Engineer: Which surface of the target does this binder cover? The target is a carbonic anhydrase from Candidatus Falkowbacteria, or possibly one domain of it.

Target sequence: MSHTCNSLLLTCIDFRFNEAIRDWAKEQGLIKDFDLVSLAGAQKNFLDEDTKSVALKQLEISSRLHGIKTVLLVAHQDCGAYGGSKAFASWDEEKAKYAEDLEKAESLIKERFSILAVRKLILTFDANMNVELKEILKP

Starting binder, an 88-residue minibinder: GSEEEAEFLKSILGEEATINASVIVGSIMNKDPSEAARAEARALVKAFFRKLPVLKGYSDEALDKLFELILKQQQLFVAEYEAQYGAQ

Modelled complex:
Amino acid sequence: MSHTCNSLLLTCIDFRFNEAIRDWAKEQGLIKDFDLVSLAGAQKNFLDEDTKSVALKQLEISSRLHGIKTVLLVAHQDCGAYGGSKAFASWDEEKAKYAEDLEKAESLIKERFSILAVRKLILTFDANMNVELKEILKP
Amino acid sequence: GSEEEAEFLKSILGEEATINASVIVGSIMNKDPSEAARAEARALVKAFFRKLPVLKGYSDEALDKLFELILKQQQLFVAEYEAQYGAQ
Repeated sequence: MSHTCNSLLLTCIDFRFNEAIRDWAKEQGLIKDFDLVSLAGAQKNFLDEDTKSVALKQLEISSRLHGIKTVLLVAHQDCGAYGGSKAFASWDEEKAKYAEDLEKAESLIKERFSILAVRKLILTFDANMNVELKEILKP
Repeated sequence: GSEEEAEFLKSILGEEATINASVIVGSIMNKDPSEAARAEARALVKAFFRKLPVLKGYSDEALDKLFELILKQQQLFVAEYEAQYGAQ
């Protein structure tokens, strides 16, 4: 019996965000319809020569075996691969760095596998330290 | 056999282009085995092929044959993977 899914969701190993990701996927109707890839540093794995081939291989495999059409790149606040929030002067600077790297990863993916659509998301802490997942949309 | 055909594809297209064509086939056809999906995959793979300098001057018929080899290799890839991990 062949099985297919529409998306691949790539996120970091940071355990604090697993529930928020599942909840967001449920809201989006993605449950049972995405492959999960968890790699330390998430989107950064496309930008580092030591990890790029592994990250791209996951996209190839999910496309060829499961027929994915969309890659969901999920960054998160306070990411250890970037030195954590303390490595930045402000959340605005931290968020800008994640957005920049998400765009670079998207460009690489689209260049290598032009058939795949890419969505970019960031997990953030709100004022009460609850986790929110927000999509980056470019008007 | 299939191994000779895989080496032929790599010798003509290179590994990266062969993989890219296979991704197109997977994304289009794994969810939809219809003839319409096959025609769409063929069109998209051939459009990709026409951007490759190494295939400049290839006839439409030659590109169709290359597409059919890609499709066969993609089908074998899925079958081998499922035999290894999915048959249980």

Analyst: It covers the target helix carrying Glu60, Ser63, Arg64 and Leu65, the loop from Gly67 to Lys69, the stretch from Arg112 to Ile115, and the N-terminal segment around Thr4. The binder mainly uses its second and fourth helices. Structures and outcomes here are all computed rather than measured, with each effect drawn from comparing predicted interfaces. Each step is judged against the reference, the best design so far.

Engineer: How does Phe77→Met look for binding?

Analyst: Poor; predicted binding deteriorates. Phe77, on the fourth helix, rests against target Arg64 and Leu65. With methionine the binder has no reliable placement, so its contacts are unknown. The starting interface may need the broad, rigid ring for support.

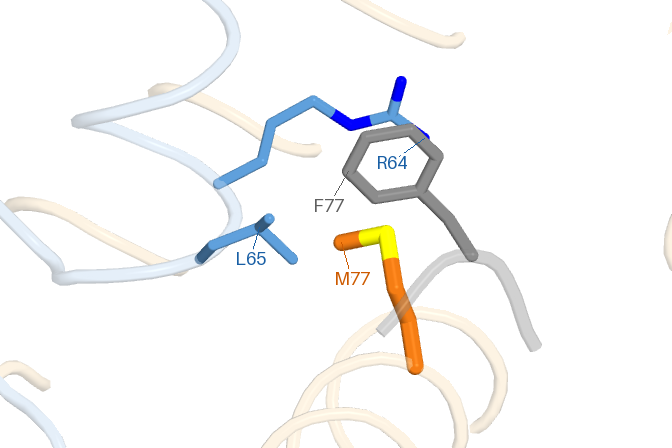
Phe77→Met beside target Arg64 and Leu65, with the old side chain gray, the new one orange and target residues blue. Here and below, any dashes link polar atoms that lie close in one sampled model; the text counts only contacts that most of the models share.

Engineer: Does the Val23→Leu + Ile28→Val + Asn30→Leu variant hold onto the target as well as before?

Analyst: No, it is predicted to hold less well. On the second helix, Val23 lies against target Glu60, Ser63 and Phe113, Ile28 grazes target Lys69 and Ile115, and Asn30 hydrogen-bonds to the target backbone at Arg64 and Leu65. Leucine cannot replace those side-chain bonds, but the variant's position is uncertain and no single change can be blamed.

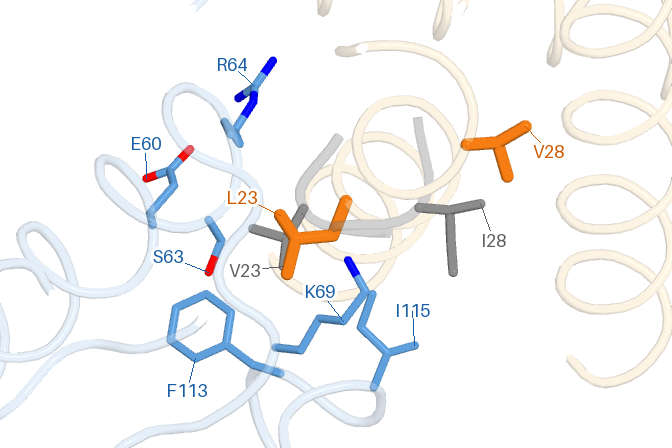
Val23→Leu and Ile28→Val near target Glu60, Ser63, Lys69, Phe113 and Ile115.

Engineer: Gln74→Met: good idea or bad idea for binding?

Analyst: Bad idea; predicted binding drops sharply. Gln74, on the fourth helix, lies against target Arg64 and hydrogen-bonds to both its side chain and its backbone. No dependable arrangement emerges with methionine. It is similar in size but lacks the amide, which suggests the hydrogen bonds matter.

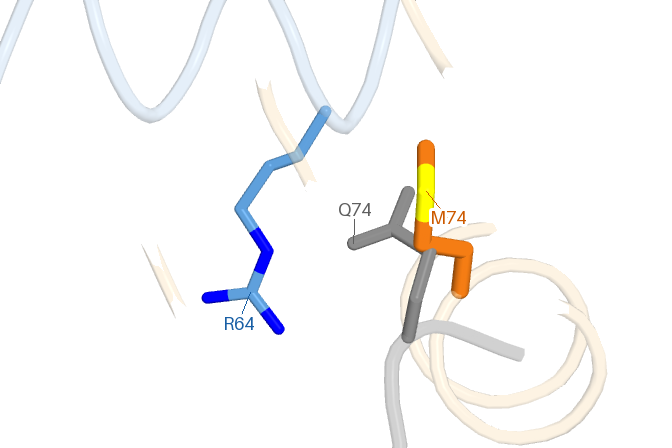
Gln74→Met beside target Arg64.

Engineer: How does Ser22→Gln + Ser27→Gly + Lys31→Arg look?

Analyst: Unfavorable, with weaker binding expected. On the second helix, Ser22 contacts target Arg64, while Ser27 touches target Ile115 and hydrogen-bonds with Ile68 and Lys69. Lys31, in the following loop, reaches target Thr4, Cys5 and Gly67. Glycine removes a hydroxyl and can loosen a helix, but with three changes and no clear docking, the cause stays open.

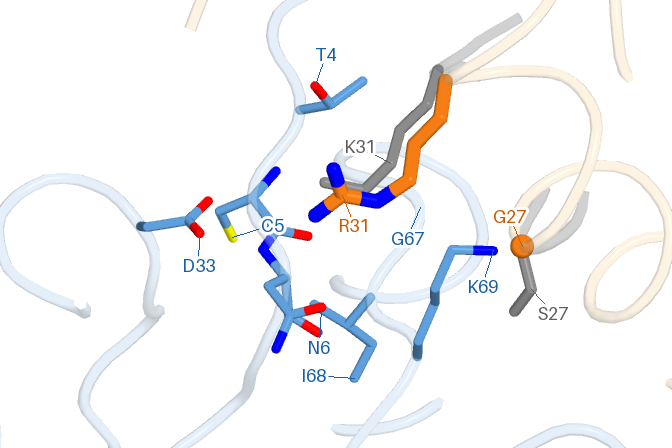
Lys31→Arg and Ser27→Gly near target Thr4, Cys5, Gly67, Ile68 and Lys69.

Engineer: Does Val78→Phe hold on as well as the reference?

Analyst: No, its modelled hold is weaker. This fourth-helix position sits against target Leu65 with either side chain. The larger ring finds no new partner, and the contacts don't explain the loss.

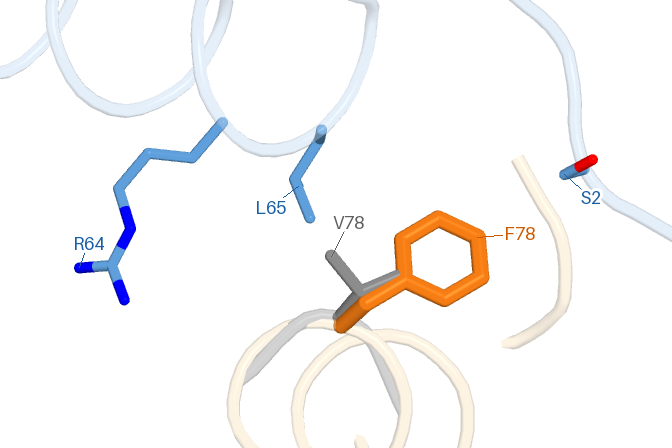
Val78→Phe near target Ser2, Arg64 and Leu65.

Engineer: Is Ile19→Arg a good idea or a bad one?

Analyst: A bad one; computed affinity falls steeply. Ile19, on the second helix, leans on target Glu60. Arginine could in principle pair with that acid, yet the prediction cannot settle on a complex. The spot may suit a compact hydrophobic group better than a long, charged one.

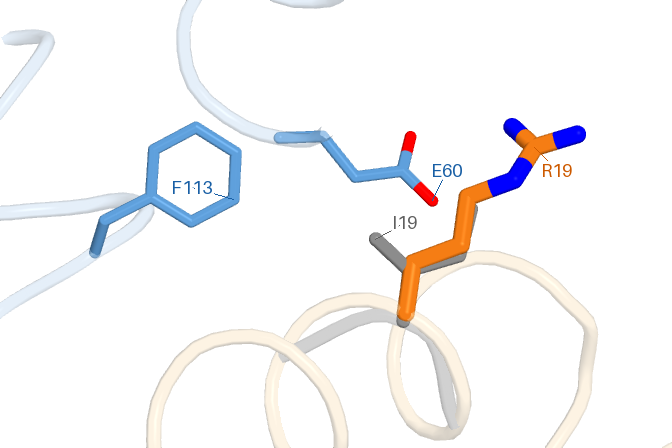
Ile19→Arg near target Glu60 and Phe113.

Engineer: What is the outlook for Gly26→Ala?

Analyst: Promising: predicted binding improves, and this becomes the reference. Gly26, on the second helix, only brushes target Ser63, Arg64 and Gly67, whereas alanine rests on Arg64. Its methyl group may fill a small gap and steady the helix.

Neighbors shift too. Binder Asn20 trades a hydrogen bond to the target's Arg112 backbone for bonds with Ser114, binder Val23 exchanges target Glu60 for Leu116, and binder Asn30 loses its bond to the Arg64 backbone.

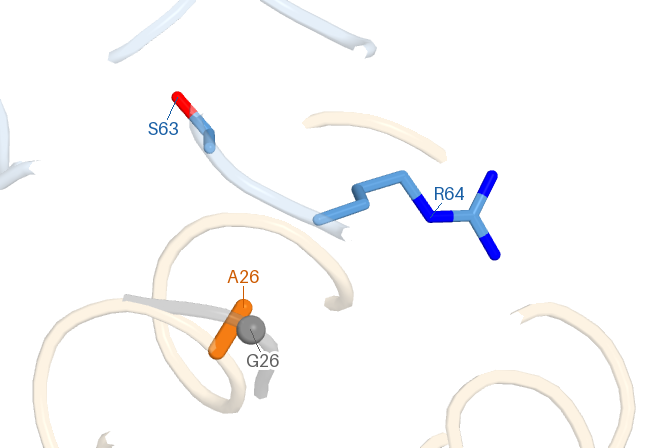
Gly26→Ala beside target Ser63 and Arg64.

Engineer: Does Asn30→Lys + Lys31→Asp + Gln73→Glu keep its grip?

Analyst: Yes, and the predicted grip is even better, so all three carry forward. Asn30 by now just contacts target Thr4; lysine adds Leu65 and Gly67, with a hydrogen bond to the Leu65 backbone. Asp31 gives up the old lysine's bond to that backbone, keeps Thr4 and forms a salt bridge with target Lys69. On the fourth helix, Gln73 hardly reaches target Arg64, but glutamate makes a salt bridge with it.

Binder Val78 also regains contact with target Leu65. Placing acids opposite two positive charges plausibly helps, though the changes share the credit.

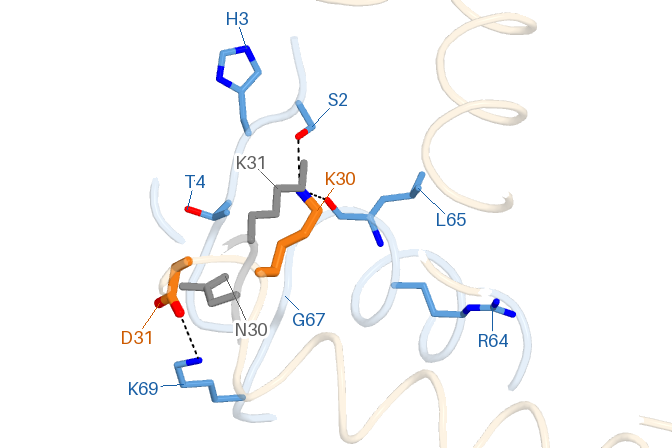
Asn30→Lys and Lys31→Asp near target Thr4, Leu65, Gly67 and Lys69.

Engineer: Asn20→Leu + Ser27→Thr + Gln88→Ile: good or bad for binding?

Analyst: Bad, with a large predicted drop. Asn20, on the second helix, lies against target Arg112 and Phe113 and hydrogen-bonds to Ser114. Ser27 meets target Lys69 and Ile115, and Gln88, at the binder's tail, skims target His3. The variant cannot be placed with confidence. Losing the amide of Asn20 or crowding position 27 could each contribute.

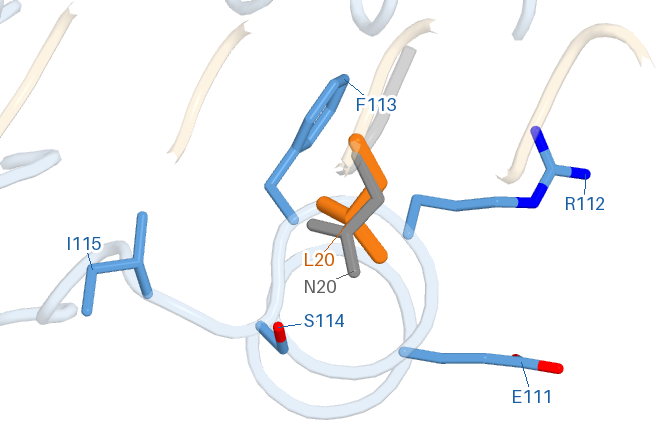
Asn20→Leu near target Arg112, Phe113 and Ser114, with the variant laid onto the earlier design's pose.

Engineer: How does Val23→Ile + Leu44→Ile + Gln88→Thr look?

Analyst: Very poor; modelled binding deteriorates greatly. Ile23 keeps target Ser63 and Phe113 but contacts Ile115 instead of Leu116. Position 44, on the third helix, loses its faint touch on target Ile115, as the tail does on His3. Binder Asn20 shifts, losing its bond to the target's Ser114 side chain, and Ser27 loses its bond to target Lys69. The extra bulk at 23 may displace the helix, but that change isn't isolated.

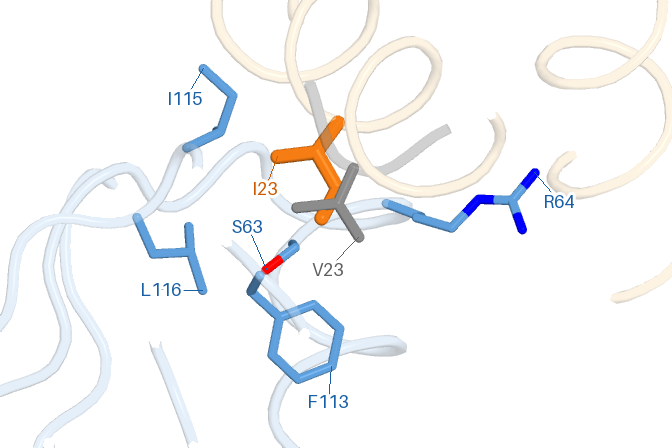
Val23→Ile near target Ser63, Phe113, Ile115 and Leu116.

Engineer: Does Ala26→Gly + Phe77→Leu + Gln88→Asn hold on as well?

Analyst: No, it is expected to hold far less well. Gly26 no longer rests on target Arg64, Leu77 keeps Arg64 but misses Leu65, and binder Val78 loses Leu65 too. Gains elsewhere, including a backbone hydrogen bond from Asn88 to target His3, don't compensate. Undoing the helpful alanine probably contributes, and thinner packing around Leu65 may as well.

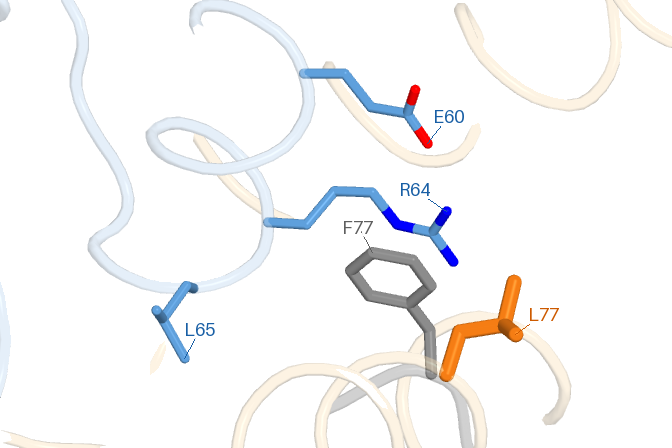
Phe77→Leu near target Glu60, Arg64 and Leu65.

Engineer: And Phe77→Met on the current reference, good idea or bad?

Analyst: Good idea; predicted affinity rises, and it carries forward. Methionine keeps target Arg64 and lets go of Leu65. Binder Ile19 gains target Phe113, Ser27 hydrogen-bonds to the target's Ile68 backbone, and Val78 contacts Arg64. Meanwhile binder Ser22 and Ala26 ease away from Arg64, and Lys30 loses its hydrogen bond to Leu65.

The same change hurts the starting design, so context matters. With Ala26 and the new charged residues present, a flexible side chain may let the binder settle more snugly.

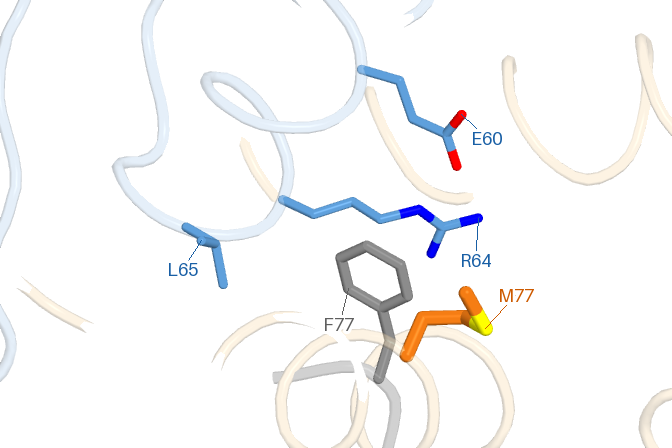
Phe77→Met near target Glu60, Arg64 and Leu65.

Engineer: How does Ser22→Asp look for binding?

Analyst: Poor; computed binding declines. Serine is only just in reach of target Arg64, while aspartate lies against it and forms a salt bridge. However, binder Glu73 loses its own bridge, Gln74 stops packing against the arginine, and Ile19 leaves target Phe113. The new acid seems to compete for a residue that already has partners.

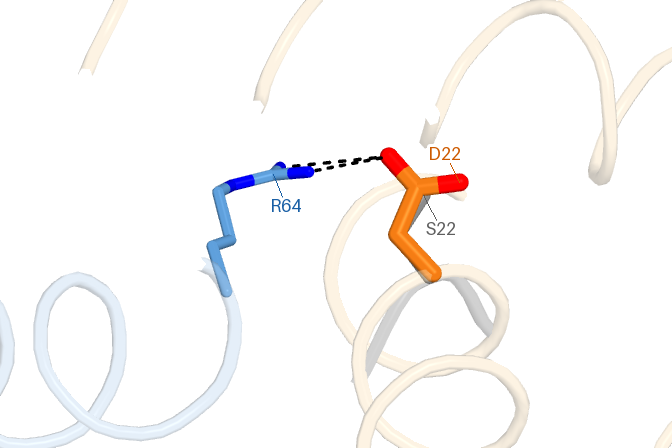
Ser22→Asp beside target Arg64.

Engineer: Does the Glu73→Lys variant still hold on as well?

Analyst: No, its predicted hold is much weaker. The salt bridge with target Arg64 disappears, and lysine finds no lasting partner. Binder Ile19, Ser27 and Asp31 also lose their links to target Phe113, Ile68 and Lys69, respectively. Replacing attraction with like charges may unsettle the wider interface.

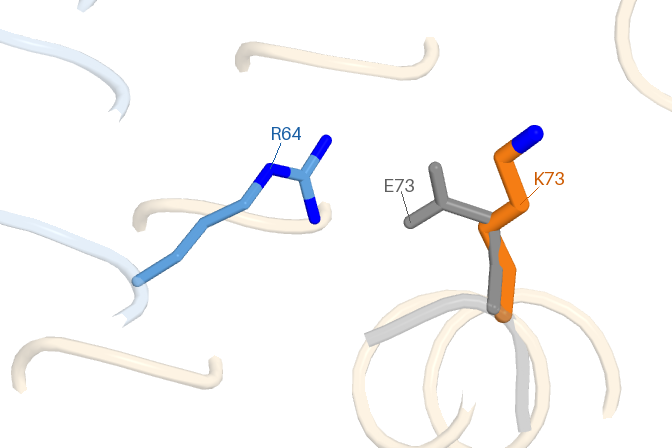
Glu73→Lys near target Arg64.

Engineer: Gln88→Asn: good idea or bad?

Analyst: Neither, really. Predicted binding holds about steady, and the reference keeps glutamine. The tail grazes target His3 before, and His3 and His66 after. Shortening an amide side chain at such a loose edge appears to matter little.

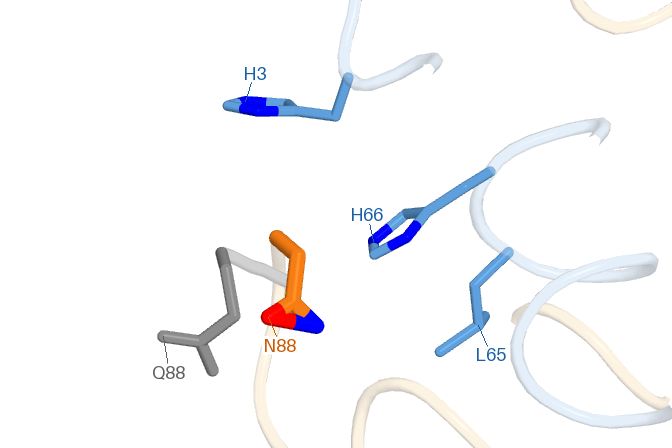
Gln88→Asn near target His3, Leu65 and His66.

Engineer: How does Ser27→Ile + Lys30→Trp + Val78→Met look?

Analyst: Very poor, with a steep fall in predicted binding. Ile27 contacts target Ser63, Ile115 and Leu116 but loses the hydrogen bonds with Ile68 and Lys69. Trp30 keeps target Leu65 and swaps Gly67 for Thr4, while Met78 has only a faint touch on Arg64, where valine sits firmly. Binder Ile19, Val23 and Asp31 lose contacts too. The added hydrophobic bulk may disrupt a close polar fit, though the individual effects can't be separated.

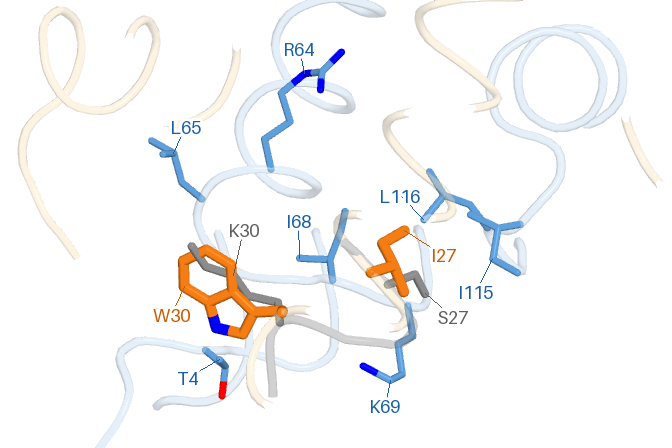
Lys30→Trp and Ser27→Ile near target Thr4, Leu65, Ile68, Lys69, Ile115 and Leu116.

Engineer: Does Asn20→Glu keep hold as well as the reference?

Analyst: No, it is modelled as holding less well. Glutamate still lies against target Arg112 and Phe113, but the hydrogen bonds to Ser114 vanish, as does binder Ser27's bond to target Ile68. Asparagine can both donate and accept hydrogen bonds, which may suit this loop better than a longer acid that only accepts.

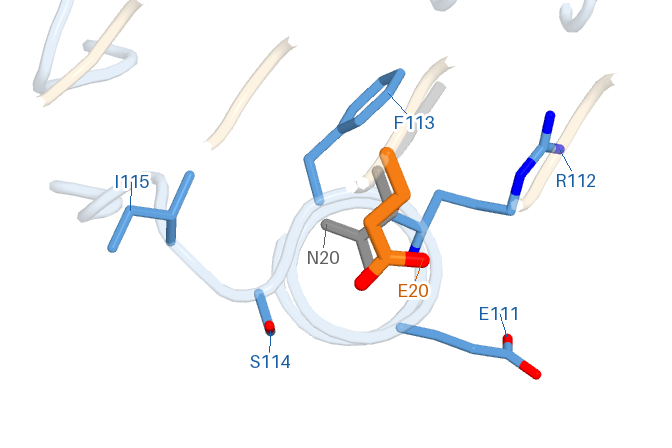
Asn20→Glu near target Arg112, Phe113 and Ser114.

Engineer: Ala26→Lys: good or bad for binding?

Analyst: Bad; expected binding drops heavily. Ala26 now lightly touches target Ser63, Arg64 and Gly67, and lysine leaves no trustworthy model of the complex. There is probably room for a methyl group but not a long chain, especially a positive one beside Arg64.

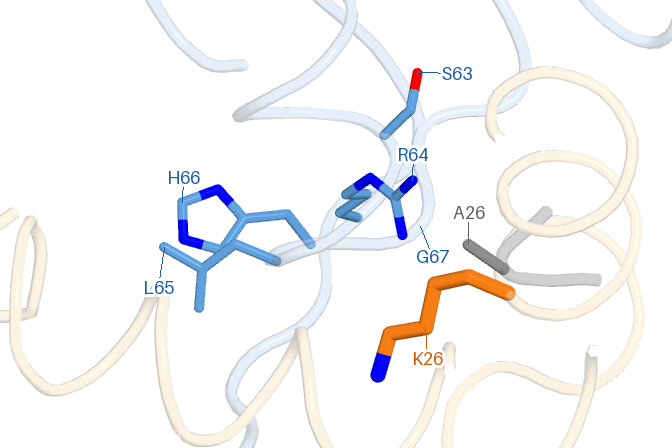
Ala26→Lys near target Ser63, Arg64 and Gly67.

Engineer: How does Glu73→Val look?

Analyst: Very poor; predicted binding falls a long way. Valine loses the salt bridge with target Arg64 and makes no stable target contact. Binder Ile19, Ser27 and Asp31 lose the same links as with lysine here, despite new hydrogen bonds from binder Lys30 and Asp31 to the target backbone. Since a neutral replacement also suffers, repulsion alone is an unlikely explanation, and the acid itself appears valuable.

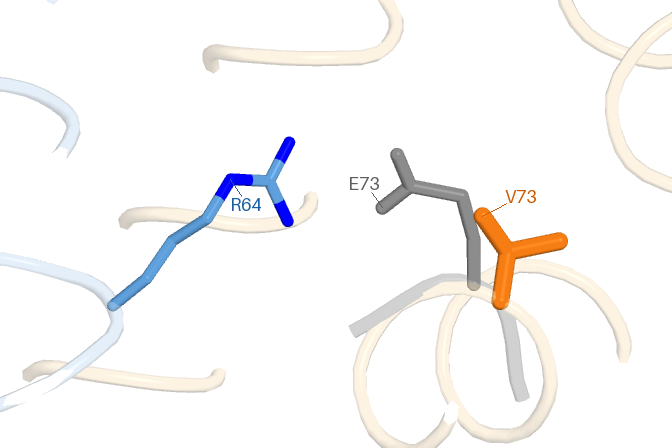
Glu73→Val near target Arg64.

Engineer: Which design comes out best overall?

Analyst: The one carrying Gly26→Ala + Asn30→Lys + Lys31→Asp + Gln73→Glu + Phe77→Met. It is predicted to bind far better than the start, with a confidently modelled interface.

Final binder: GSEEEAEFLKSILGEEATINASVIVASIMKDDPSEAARAEARALVKAFFRKLPVLKGYSDEALDKLFELILKEQQLMVAEYEAQYGAQ

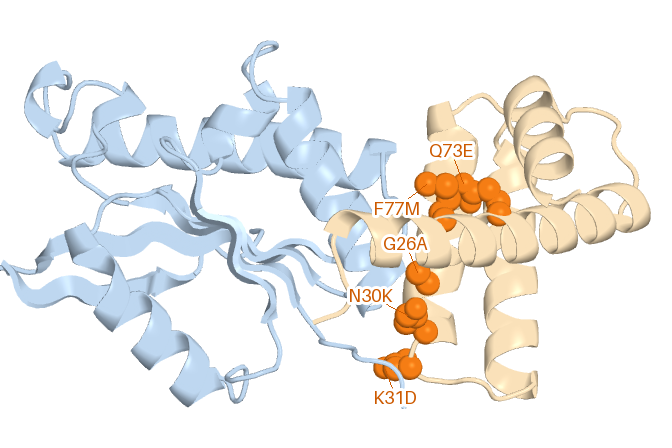
The whole final complex, with the target pale blue, the binder pale orange and the side chains that differ from the start as orange spheres.

Engineer: What does this target want from a binder?

Analyst: The predictions favor a close fit around target Arg64, with an acid at binder position 73, a hydrogen-bonding amide at 74 and modest hydrophobic side chains at 77 and 78. Methionine at 77 is favored only with the other retained changes present. Binder Tyr81 and Tyr85 extend coverage of that target helix, though no step tests them.

Along the second helix, they favor hydrophobic Ile19 and Val23 against target Phe113, Asn20 bonding to target Ser114, and small Ala26. Ser27, Lys30 and Asp31 meet the target's Gly67 to Lys69 loop, with the aspartate opposite Lys69, although the evidence for these three and Val23 comes from combined changes.

They argue against long positive side chains at binder positions 19, 26 and 73, a competing acid at 22, a large ring at 78, and giving up the polar links at 20, 73 or 74. A new contact is worth little in these models if it displaces the ones already holding the interface together.